# An antibody Fv against a methyltransferase DNA-binding domain

The target is a methylated-DNA-[protein]-cysteine S-methyltransferase DNA binding domain-containing protein from Actinomycetes.

Target sequence: MDEELHEMIREVVRSIPRGRVATYGDVADLSRAPSPRLVGHVLNQDGHDLPWHRVLRANGTCAPHIADTQHQLLREEGVAVADGKIDLRTYRWEDAVTEKAEEPPGLW

Starting Fv: VH: EVQLVQSGAEVKKPGASVKVSCKASGYTFTRLIIHWVRQAPGQGLEWIGGILPRNDYTFYRRKFQGRVTMTADTSTSTVYMELSSLRSEDTAVYYCARGSYDDYSLDYWGQGTLVTVSS VL: DVQVTQSPSSLSASVGDRVTITCRSSESIFDPFLGNLLSWYLHKPGKAPQLLIYEASTRASGVPDRFSGSGSGTDFTLTISSLQPEDFATYYCQQTLYDPLTFGQGTKVEIK

In silico complex, binder last:
């Protein structure tokens, strides 16, 4: 179970296209993880070979600790970063767009 | 308006079970974990566990493992917590609370359900 | 399990006082992707707890700016810059990075 969920999370992140982004919540929903917290754990422990820079907080921001690196990698892919934010309406991965996009913004 | 409305107070004898309900409204019920937290008289808050209604994923604090069962009914947007083999130390106010999407902070709480276990 | 310990267990204060409550976890609750997953709650008798601060320092919606949180890793602080009559309550911290989620034992703030 945990290994299958772990690999499902990794596969969802790997599938985010270059130049597109998803939130931690989007990854959790697509992988059927119980929360974005588990997505963060997987990326921290086993995300080195994944496009982790394409995963954002729900408000379009990055965690402060990794933000400079994440912004640079996203800009290299043609994603505009303005005032520390990425416009999710413009760049959000189409497969991640669901009814949940109308819910209150998650915490990052 | 997000609301969590719990079932009424219960009085039980040692060895019995109790099932507390928590009806959610004002948000997409299936997306967020409902957590259960209790407070015994004169004590602090104690986390019991949680359930994600979308897929019935549950996780319980070890001390309750084997005595607690959480279920969700998506047709009524209601979560249930059942605690079995009750002891007097299970006397407490039981709260359901909605976990925030990203970090499990408990942003909306039910009104609480007093469960009294006495002979 | 990650233990979180609050200090003090209780305090007496007057309206207008600056109040500081600390929360210390037995191990770091910082994650580079998720941040410092520590929350603060206010709890009054007869009412449900109310979220004040999440991710160590972010105020929940509708919470007055006299409440602030700070800290990282293992040491965290809730500060009430100017205590108001409605702030007399018991305050709890909670770590949410690791299972089981754990609360501090509570800090009761009483009117002097």
């Amino acid at each position: 179970m945990d290994e299958e969920l772990h690999e499902m999370i990794r596969e969802v992140v790997r599938s985010i296209p270059r130049g597109r982004v998803a939130t931690y919540g989007d990854v959790a929903d697509l992988s059927r993880a119980p929360s974005p917290r588990l997505v963060g754990h997987v990326l921290n422990q086993d995300g080195h070979d994944l496009p982790w820079h394409r995963v954002l907080r729900a408000n379009g921001t990055c965690a402060p600790h990794i933000a400079d690196t994440q912004h640079q990698l996203l800009r290299e892919e043609g994603v505009a970063v303005a005032d520390g934010k990425i416009d999710l309406r413009t760049y959000r991965w189409e497969d991640a767009v669901t009814e949940k996009a109308e819910e209150p913004p998650g915490l990052w | 308006e997000v609301q969590l409305v719990q079932s009424g107070a219960e009085v039980k004898k040692p060895g019995a079970s109790v099932k507390v309900s928590c009806k959610a409204s004002g948000y997409t019920f299936t997306r967020l974990i409902i957590h259960w937290v209790r407070q015994a008289p004169g004590q602090g808050l104690e986390w019991i566990g949680g359930i994600l209604p979308r897929n019935d994923y549950t996780f319980y604090r070890r001390k309750f493992q084997g005595r607690v069962t959480m279920t969700a009914d998506t047709s009524t947007s209601t979560v249930y917590m059942e605690l079995s083999s009750l002891r007097s130390e299970d006397t407490a106010v039981y709260y359901c609370a909605r976990g925030s999407y990203d970090d499990y902070s408990l942003d909306y709480w039910g009104q609480g359900t007093l469960v009294t276990v006495s002979s | 399990d990650v233990q979180v310990t609050q200090s003090p267990s209780s305090l007496s204060a007057s309206v207008g006082d600056r109040v500081t409550i600390t929360c210390r976890s037995s191990e770091s609750i910082f994650d580079p992707f998720l941040g410092n997953l520590l929350s603060w709650y206010l709890h009054k008798p007869g009412k449900a707890p109310q979220l004040l601060i999440y991710e160590a320092s972010t105020r929940a919606s509708g919470v007055p700016d006299r409440f602030s949180g700070s800290g990282s890793g293992t040491d965290f602080t809730l500060t009430i810059s100017s205590l108001q009559p409605e702030d007399f309550a018991t305050y709890y911290c909670q770590q949410t990075l690791y299972d089981p989620l754990t609360f501090g034992q509570g800090t009761k703030v009483e009117i002097k």

The site centres on target residues Pro34 to Asn44, a loop running into a helix, and extends to Tyr24, Asp29, Arg57, the loop around His65 and the C-terminal tail. Antibody residues are marked heavy or light and numbered sequentially along each chain. All structures and outcomes here are computed, and none has been checked by experiment.

## 1. Light p.Leu97Phe

What happens when light Leu97 in CDR-L3 becomes phenylalanine?

Result: The change is predicted to be deleterious, so the starting design remains the current lead. The leucine rests against target His41, while its backbone hydrogen-bonds to target Arg37 and His41. The variant cannot be placed reliably, so its contacts are unknown. A rigid ring may fit poorly where the backbone comes so near the helix.

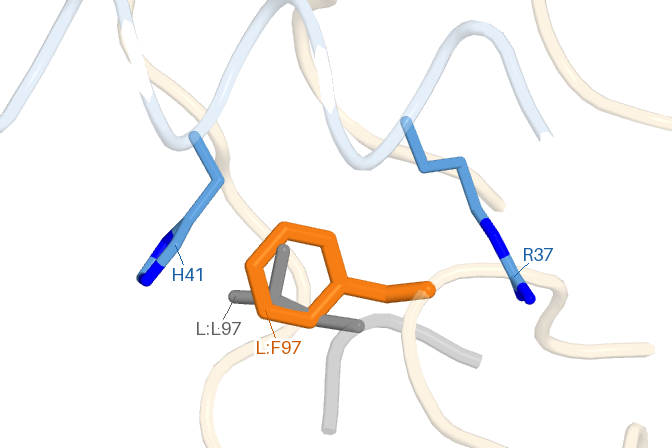
Light p.Leu97Phe, with the old side chain in gray, the new one in orange and target Arg37 and His41 in blue. Here and below, any dashes link polar atoms that lie close in one sampled model; a bond that most other predictions lack is treated as absent in the text.

## 2. Light p.Phe33Trp

How does tryptophan fare in place of light Phe33 in CDR-L1?

Result: It is expected to hurt and is dropped. Phenylalanine nestles among target Tyr24, Leu43, Asn44, Trp52 and Ile66, a largely hydrophobic patch. No dependable model of the complex emerges with tryptophan, whose larger ring system plausibly exceeds the available room.

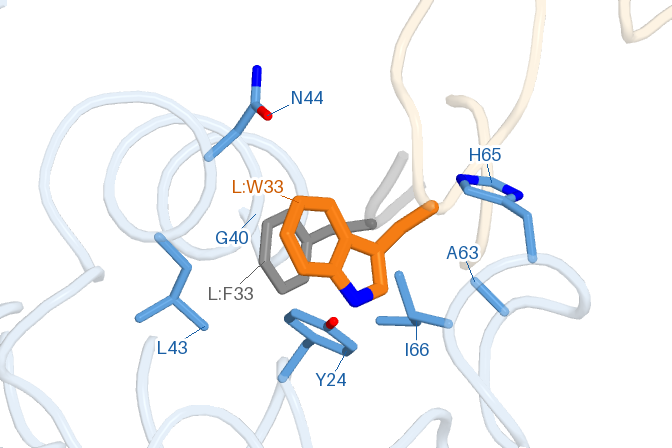
Light p.Phe33Trp with target residues including Tyr24, Leu43, Asn44 and Ile66.

## 3. Light p.Leu101Phe

What does phenylalanine do in place of light Leu101 in CDR-L3?

Result: This step is predicted to be strongly beneficial, and the variant becomes the current lead. Leucine only grazes target Arg37, whereas phenylalanine packs against it, probably because a flat aromatic face suits arginine's side chain.

The heavy chain adjusts too. Heavy Asp103 gains a salt bridge to target Arg37 and a hydrogen bond to target Ser35, which heavy Ile33 now also touches. Heavy Tyr101 stops packing against target Gly25, and heavy Asp102 releases target Leu107. The benefit may come from this wider shift toward Arg37.

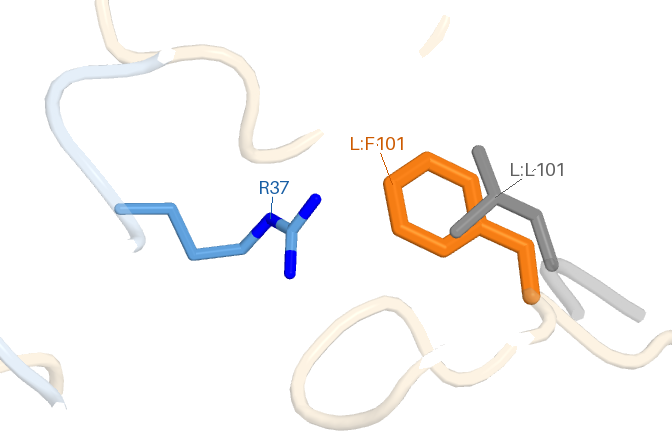
Light p.Leu101Phe with target Arg37.

## 4. Light p.Gly35Asn

What follows when light Gly35 in CDR-L1 becomes asparagine?

Result: The change is expected to help greatly and is carried forward. Glycine has no lasting contact with the target, while asparagine reaches target Pro64. Elsewhere, heavy Asp103 settles against target Pro36, heavy Asp102 hydrogen-bonds to the backbone of target Ala58, and the backbone of light Phe33 bonds to target Tyr24. The added side chain may both fill a gap and steady a flexible loop.

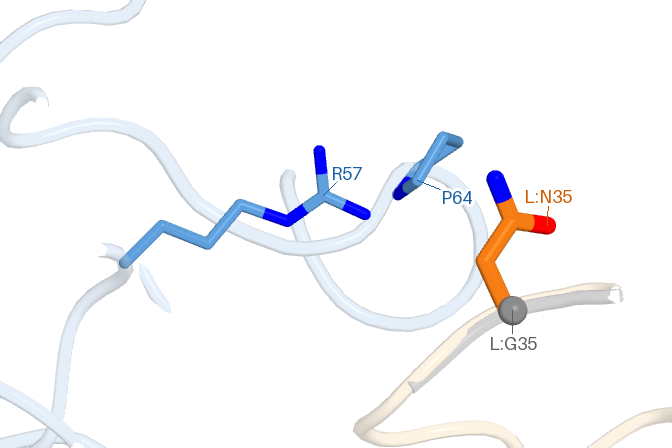
Light p.Gly35Asn with target Arg57 and Pro64.

## 5. Light p.Glu55Asp

What is the effect of shortening light Glu55 in CDR-L2 to aspartate?

Result: The prediction is strongly deleterious, and glutamate stays. Either acid forms a salt bridge with target Arg57. With aspartate, heavy Tyr104 also meets that arginine, and light Leu34 trades target His41 for Tyr24. These contacts do not clearly explain so large a loss, though keeping the bridge with a shorter side chain might strain the surrounding fit.

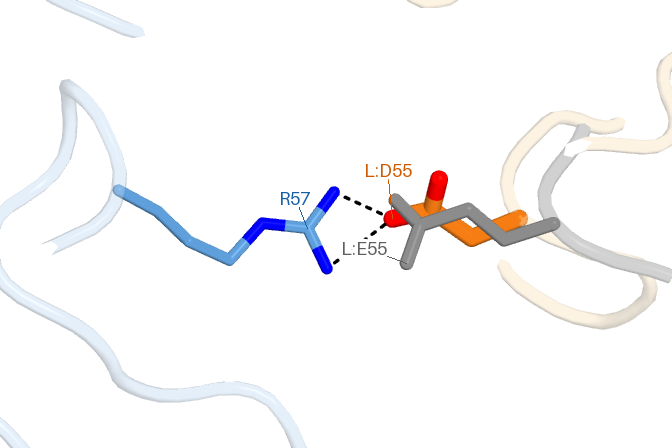
Light p.Glu55Asp with target Arg57.

## 6. Light p.Glu55Tyr

How does tyrosine fare at the same position?

Result: It too is expected to hurt badly, leaving the current lead in place. Tyrosine lacks the charge that pairs glutamate with target Arg57, and the modelled complex is too uncertain to interpret. Together, the two substitutions suggest that both the charge and the reach of glutamate matter.

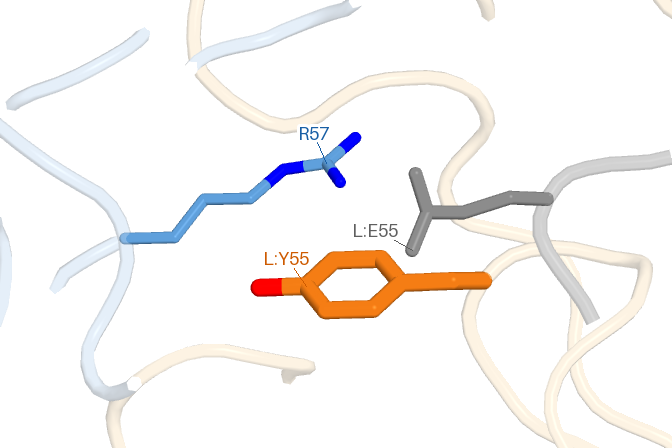
Light p.Glu55Tyr with target Arg57.

## 7. Light p.Tyr98Met

What if methionine replaces light Tyr98 in CDR-L3?

Result: This change is predicted to be deleterious and is set aside. In the current lead, tyrosine lies against target His41, but methionine finds no stable partner. A flexible chain is probably a poorer match for the histidine ring than another ring is.

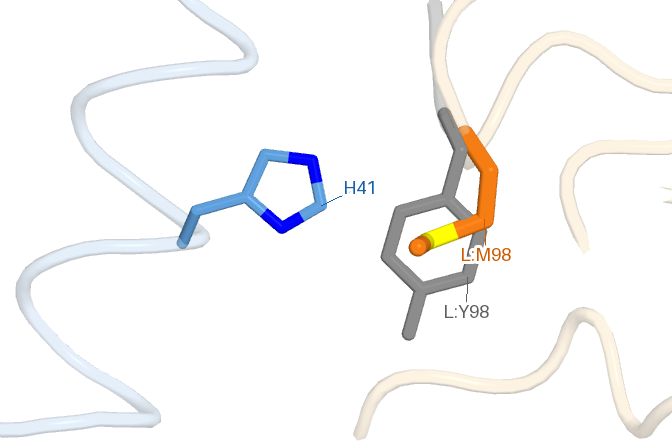
Light p.Tyr98Met with target His41.

## 8. Heavy p.Asp103Glu

What comes of lengthening heavy Asp103 in CDR-H3 to glutamate?

Result: The step is expected to hurt severely, so aspartate is retained. Aspartate hydrogen-bonds to target Ser35, sits against Pro36, and holds Arg37 through a salt bridge and a backbone hydrogen bond. Glutamate merely brushes Ser35 and Arg37.

Light Leu97 gains a backbone bond to target Arg37, but light Pro32 and Leu34 lose touch with target His65 and His41, respectively. Since the charge is unchanged, the extra length is the likely problem.

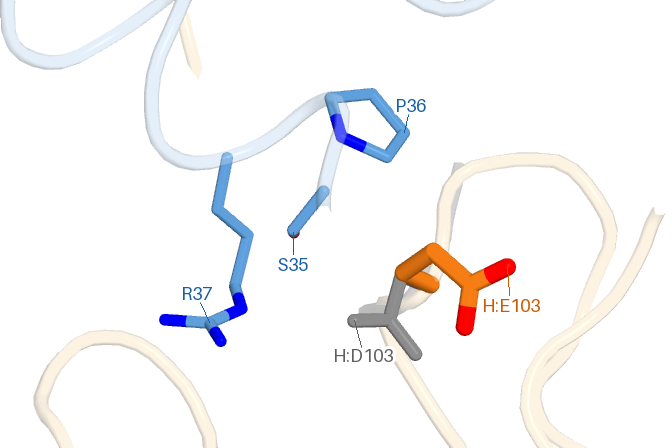
Heavy p.Asp103Glu with target Ser35, Pro36 and Arg37.

## 9. Light p.Asp31Asn

What happens when light Asp31 in CDR-L1 exchanges its acid for an amide?

Result: The change is predicted to be beneficial and joins the current lead. Both residues pack against target Asn44, but the hydrogen bond moves from Asn44 to the backbone of target Gly40. Unlike aspartate, asparagine has a side chain that can donate to a backbone carbonyl, which may explain the gain. This comes despite lost packing of heavy Leu52 on target Pro34, light Pro32 on target His65 and light Leu34 on target His41.

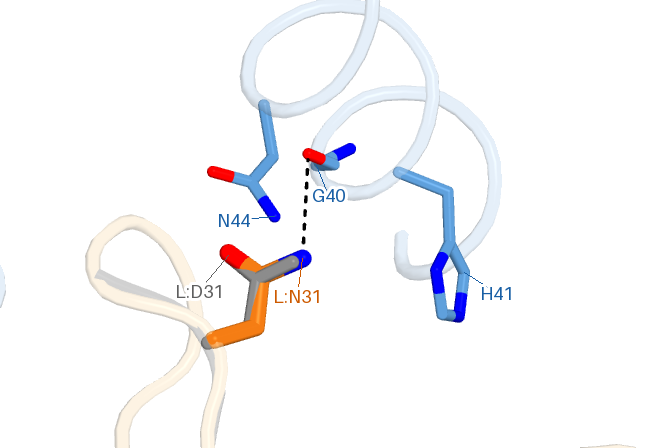
Light p.Asp31Asn with target Gly40, His41 and Asn44.

## 10. Heavy p.Asn55Phe

What does phenylalanine do in place of heavy Asn55 in CDR-H2?

Result: It is predicted to be neutral and is not adopted. Asparagine makes no persistent contact, whereas the ring lies against target Asp29 and Arg32, and light Phe33 gains packing on target Tyr24. A hydrophobic ring may earn little from covering charged residues.

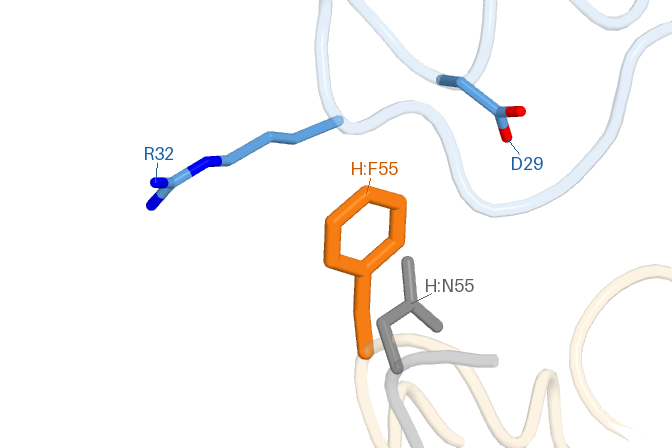
Heavy p.Asn55Phe with target Asp29 and Arg32.

## 11. Heavy p.Phe59Leu

How does leucine compare with heavy Phe59 in CDR-H2?

Result: Little difference is expected, and the current lead stands. Phenylalanine only skims target Pro34, and leucine has no regular contact, so there seems to be little to lose.

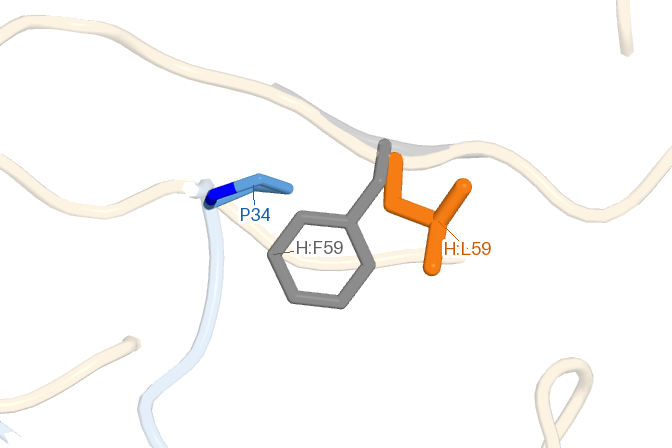
Heavy p.Phe59Leu with target Pro34.

## 12. Heavy p.Arg54Gly

What if heavy Arg54 in CDR-H2 becomes glycine?

Result: The predicted effect is neutral, and arginine stays. Its salt bridges to target Asp29 and Glu99, packing on Glu99 and hydrogen bond to Thr98 all vanish with glycine. The contacts alone do not explain this tolerance, but exposed polar pairs may be worth little when water competes for them.

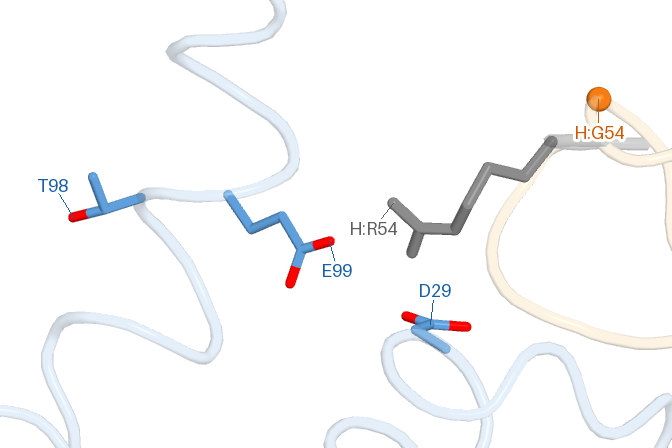
Heavy p.Arg54Gly with target Asp29, Thr98 and Glu99.

## 13. Heavy p.Thr30Arg

What follows when arginine replaces heavy Thr30 in CDR-H1?

Result: This step is expected neither to help nor to hurt, and it is not kept. Threonine has a glancing contact with target Glu99. Arginine forms no lasting pair with the target's acidic tail, possibly because that tail is mobile.

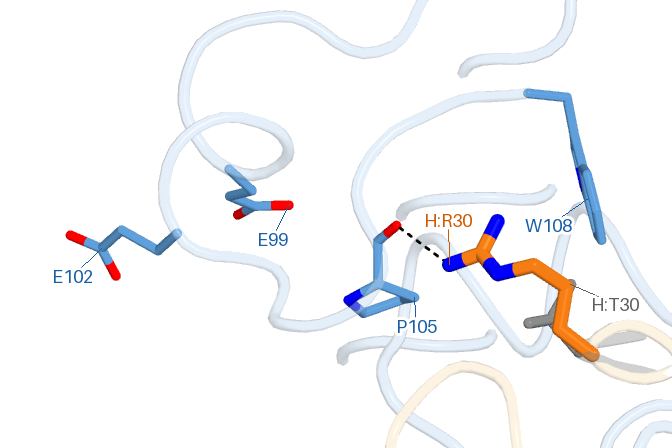
Heavy p.Thr30Arg with target Glu99, Glu102, Pro105 and Trp108.

## 14. Heavy p.Arg31Val

How does valine fare in place of heavy Arg31 in CDR-H1?

Result: The change is predicted to be neutral, so the current lead is unaltered. Arginine bridges to target Glu99 but also lies near the like charge of target Arg92. Valine engages neither, and removing an attraction along with a repulsion may roughly balance out.

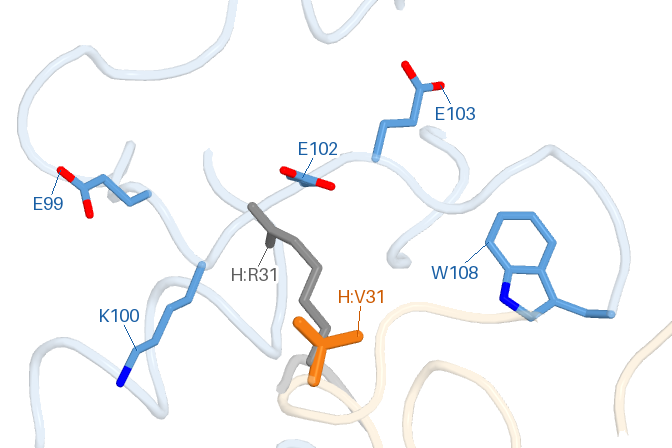
Heavy p.Arg31Val with target Glu99, Lys100, Glu102, Glu103 and Trp108.

## 15. Light p.Asn35Gly

What happens when light Asn35 returns to glycine?

Result: The reversal is expected to hurt, and asparagine is kept. Glycine gives up the contact with target Pro64, and heavy Asp102 no longer packs against target Arg57. This agrees with step 4, now with light Asn31 present.

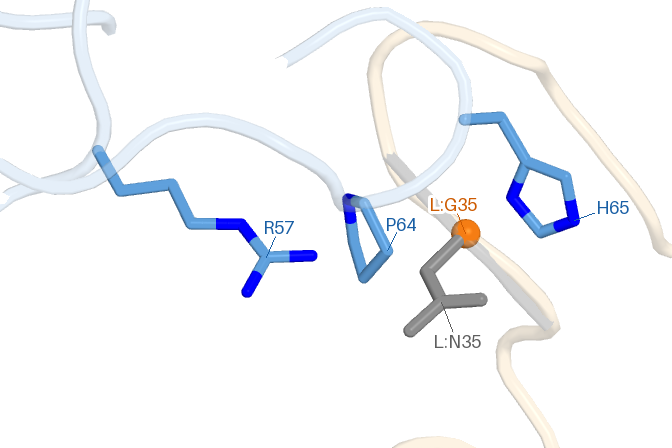
Light p.Asn35Gly with target Arg57, Pro64 and His65.

## The final design

The best design carries light p.Asp31Asn + p.Gly35Asn + p.Leu101Phe, with the heavy chain unchanged. Its interface is modelled with confidence and is predicted to be far better than the starting one.

Final Fv: VH: EVQLVQSGAEVKKPGASVKVSCKASGYTFTRLIIHWVRQAPGQGLEWIGGILPRNDYTFYRRKFQGRVTMTADTSTSTVYMELSSLRSEDTAVYYCARGSYDDYSLDYWGQGTLVTVSS VL: DVQVTQSPSSLSASVGDRVTITCRSSESIFNPFLNNLLSWYLHKPGKAPQLLIYEASTRASGVPDRFSGSGSGTDFTLTISSLQPEDFATYYCQQTLYDPFTFGQGTKVEIK

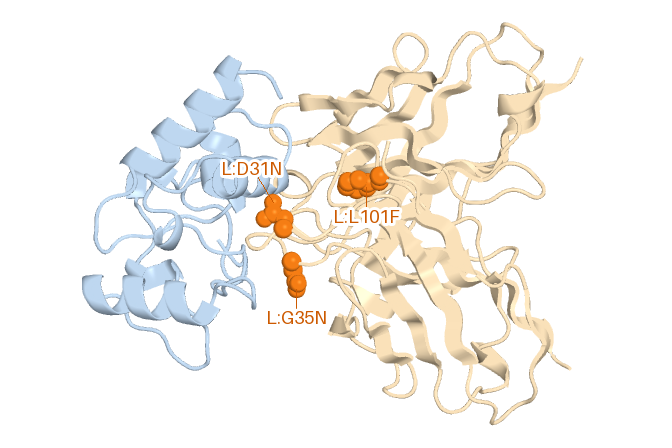
The whole final complex, with the target in pale blue, the binder in pale orange and side chains that differ from the start as orange spheres.

## What does this target want from a binder?

The predictions favor surrounding target Arg37 with acids (heavy Asp103, light Asp99) and aromatic rings (heavy Tyr104, light Phe101). Along the same helix, they favor light Leu97 and Tyr98 against target His41, an amide at light 31 near the backbone of target Gly40, and phenylalanine at light 33 in the hydrophobic patch. Target Pro64 is better served by asparagine than glycine at light 35, and target Arg57 by glutamate at light 55.

They disfavor bulkier rings at light 33 and 97, losing the ring at light 98, and altering the length of the acids at light 55 and heavy 103, even with the charge preserved. The changes tried in CDR-H1 and CDR-H2 make little predicted difference, whether they add contacts or remove them. Precise fit around the target's central helix and nearby loops appears to matter more than extra contacts at the edge.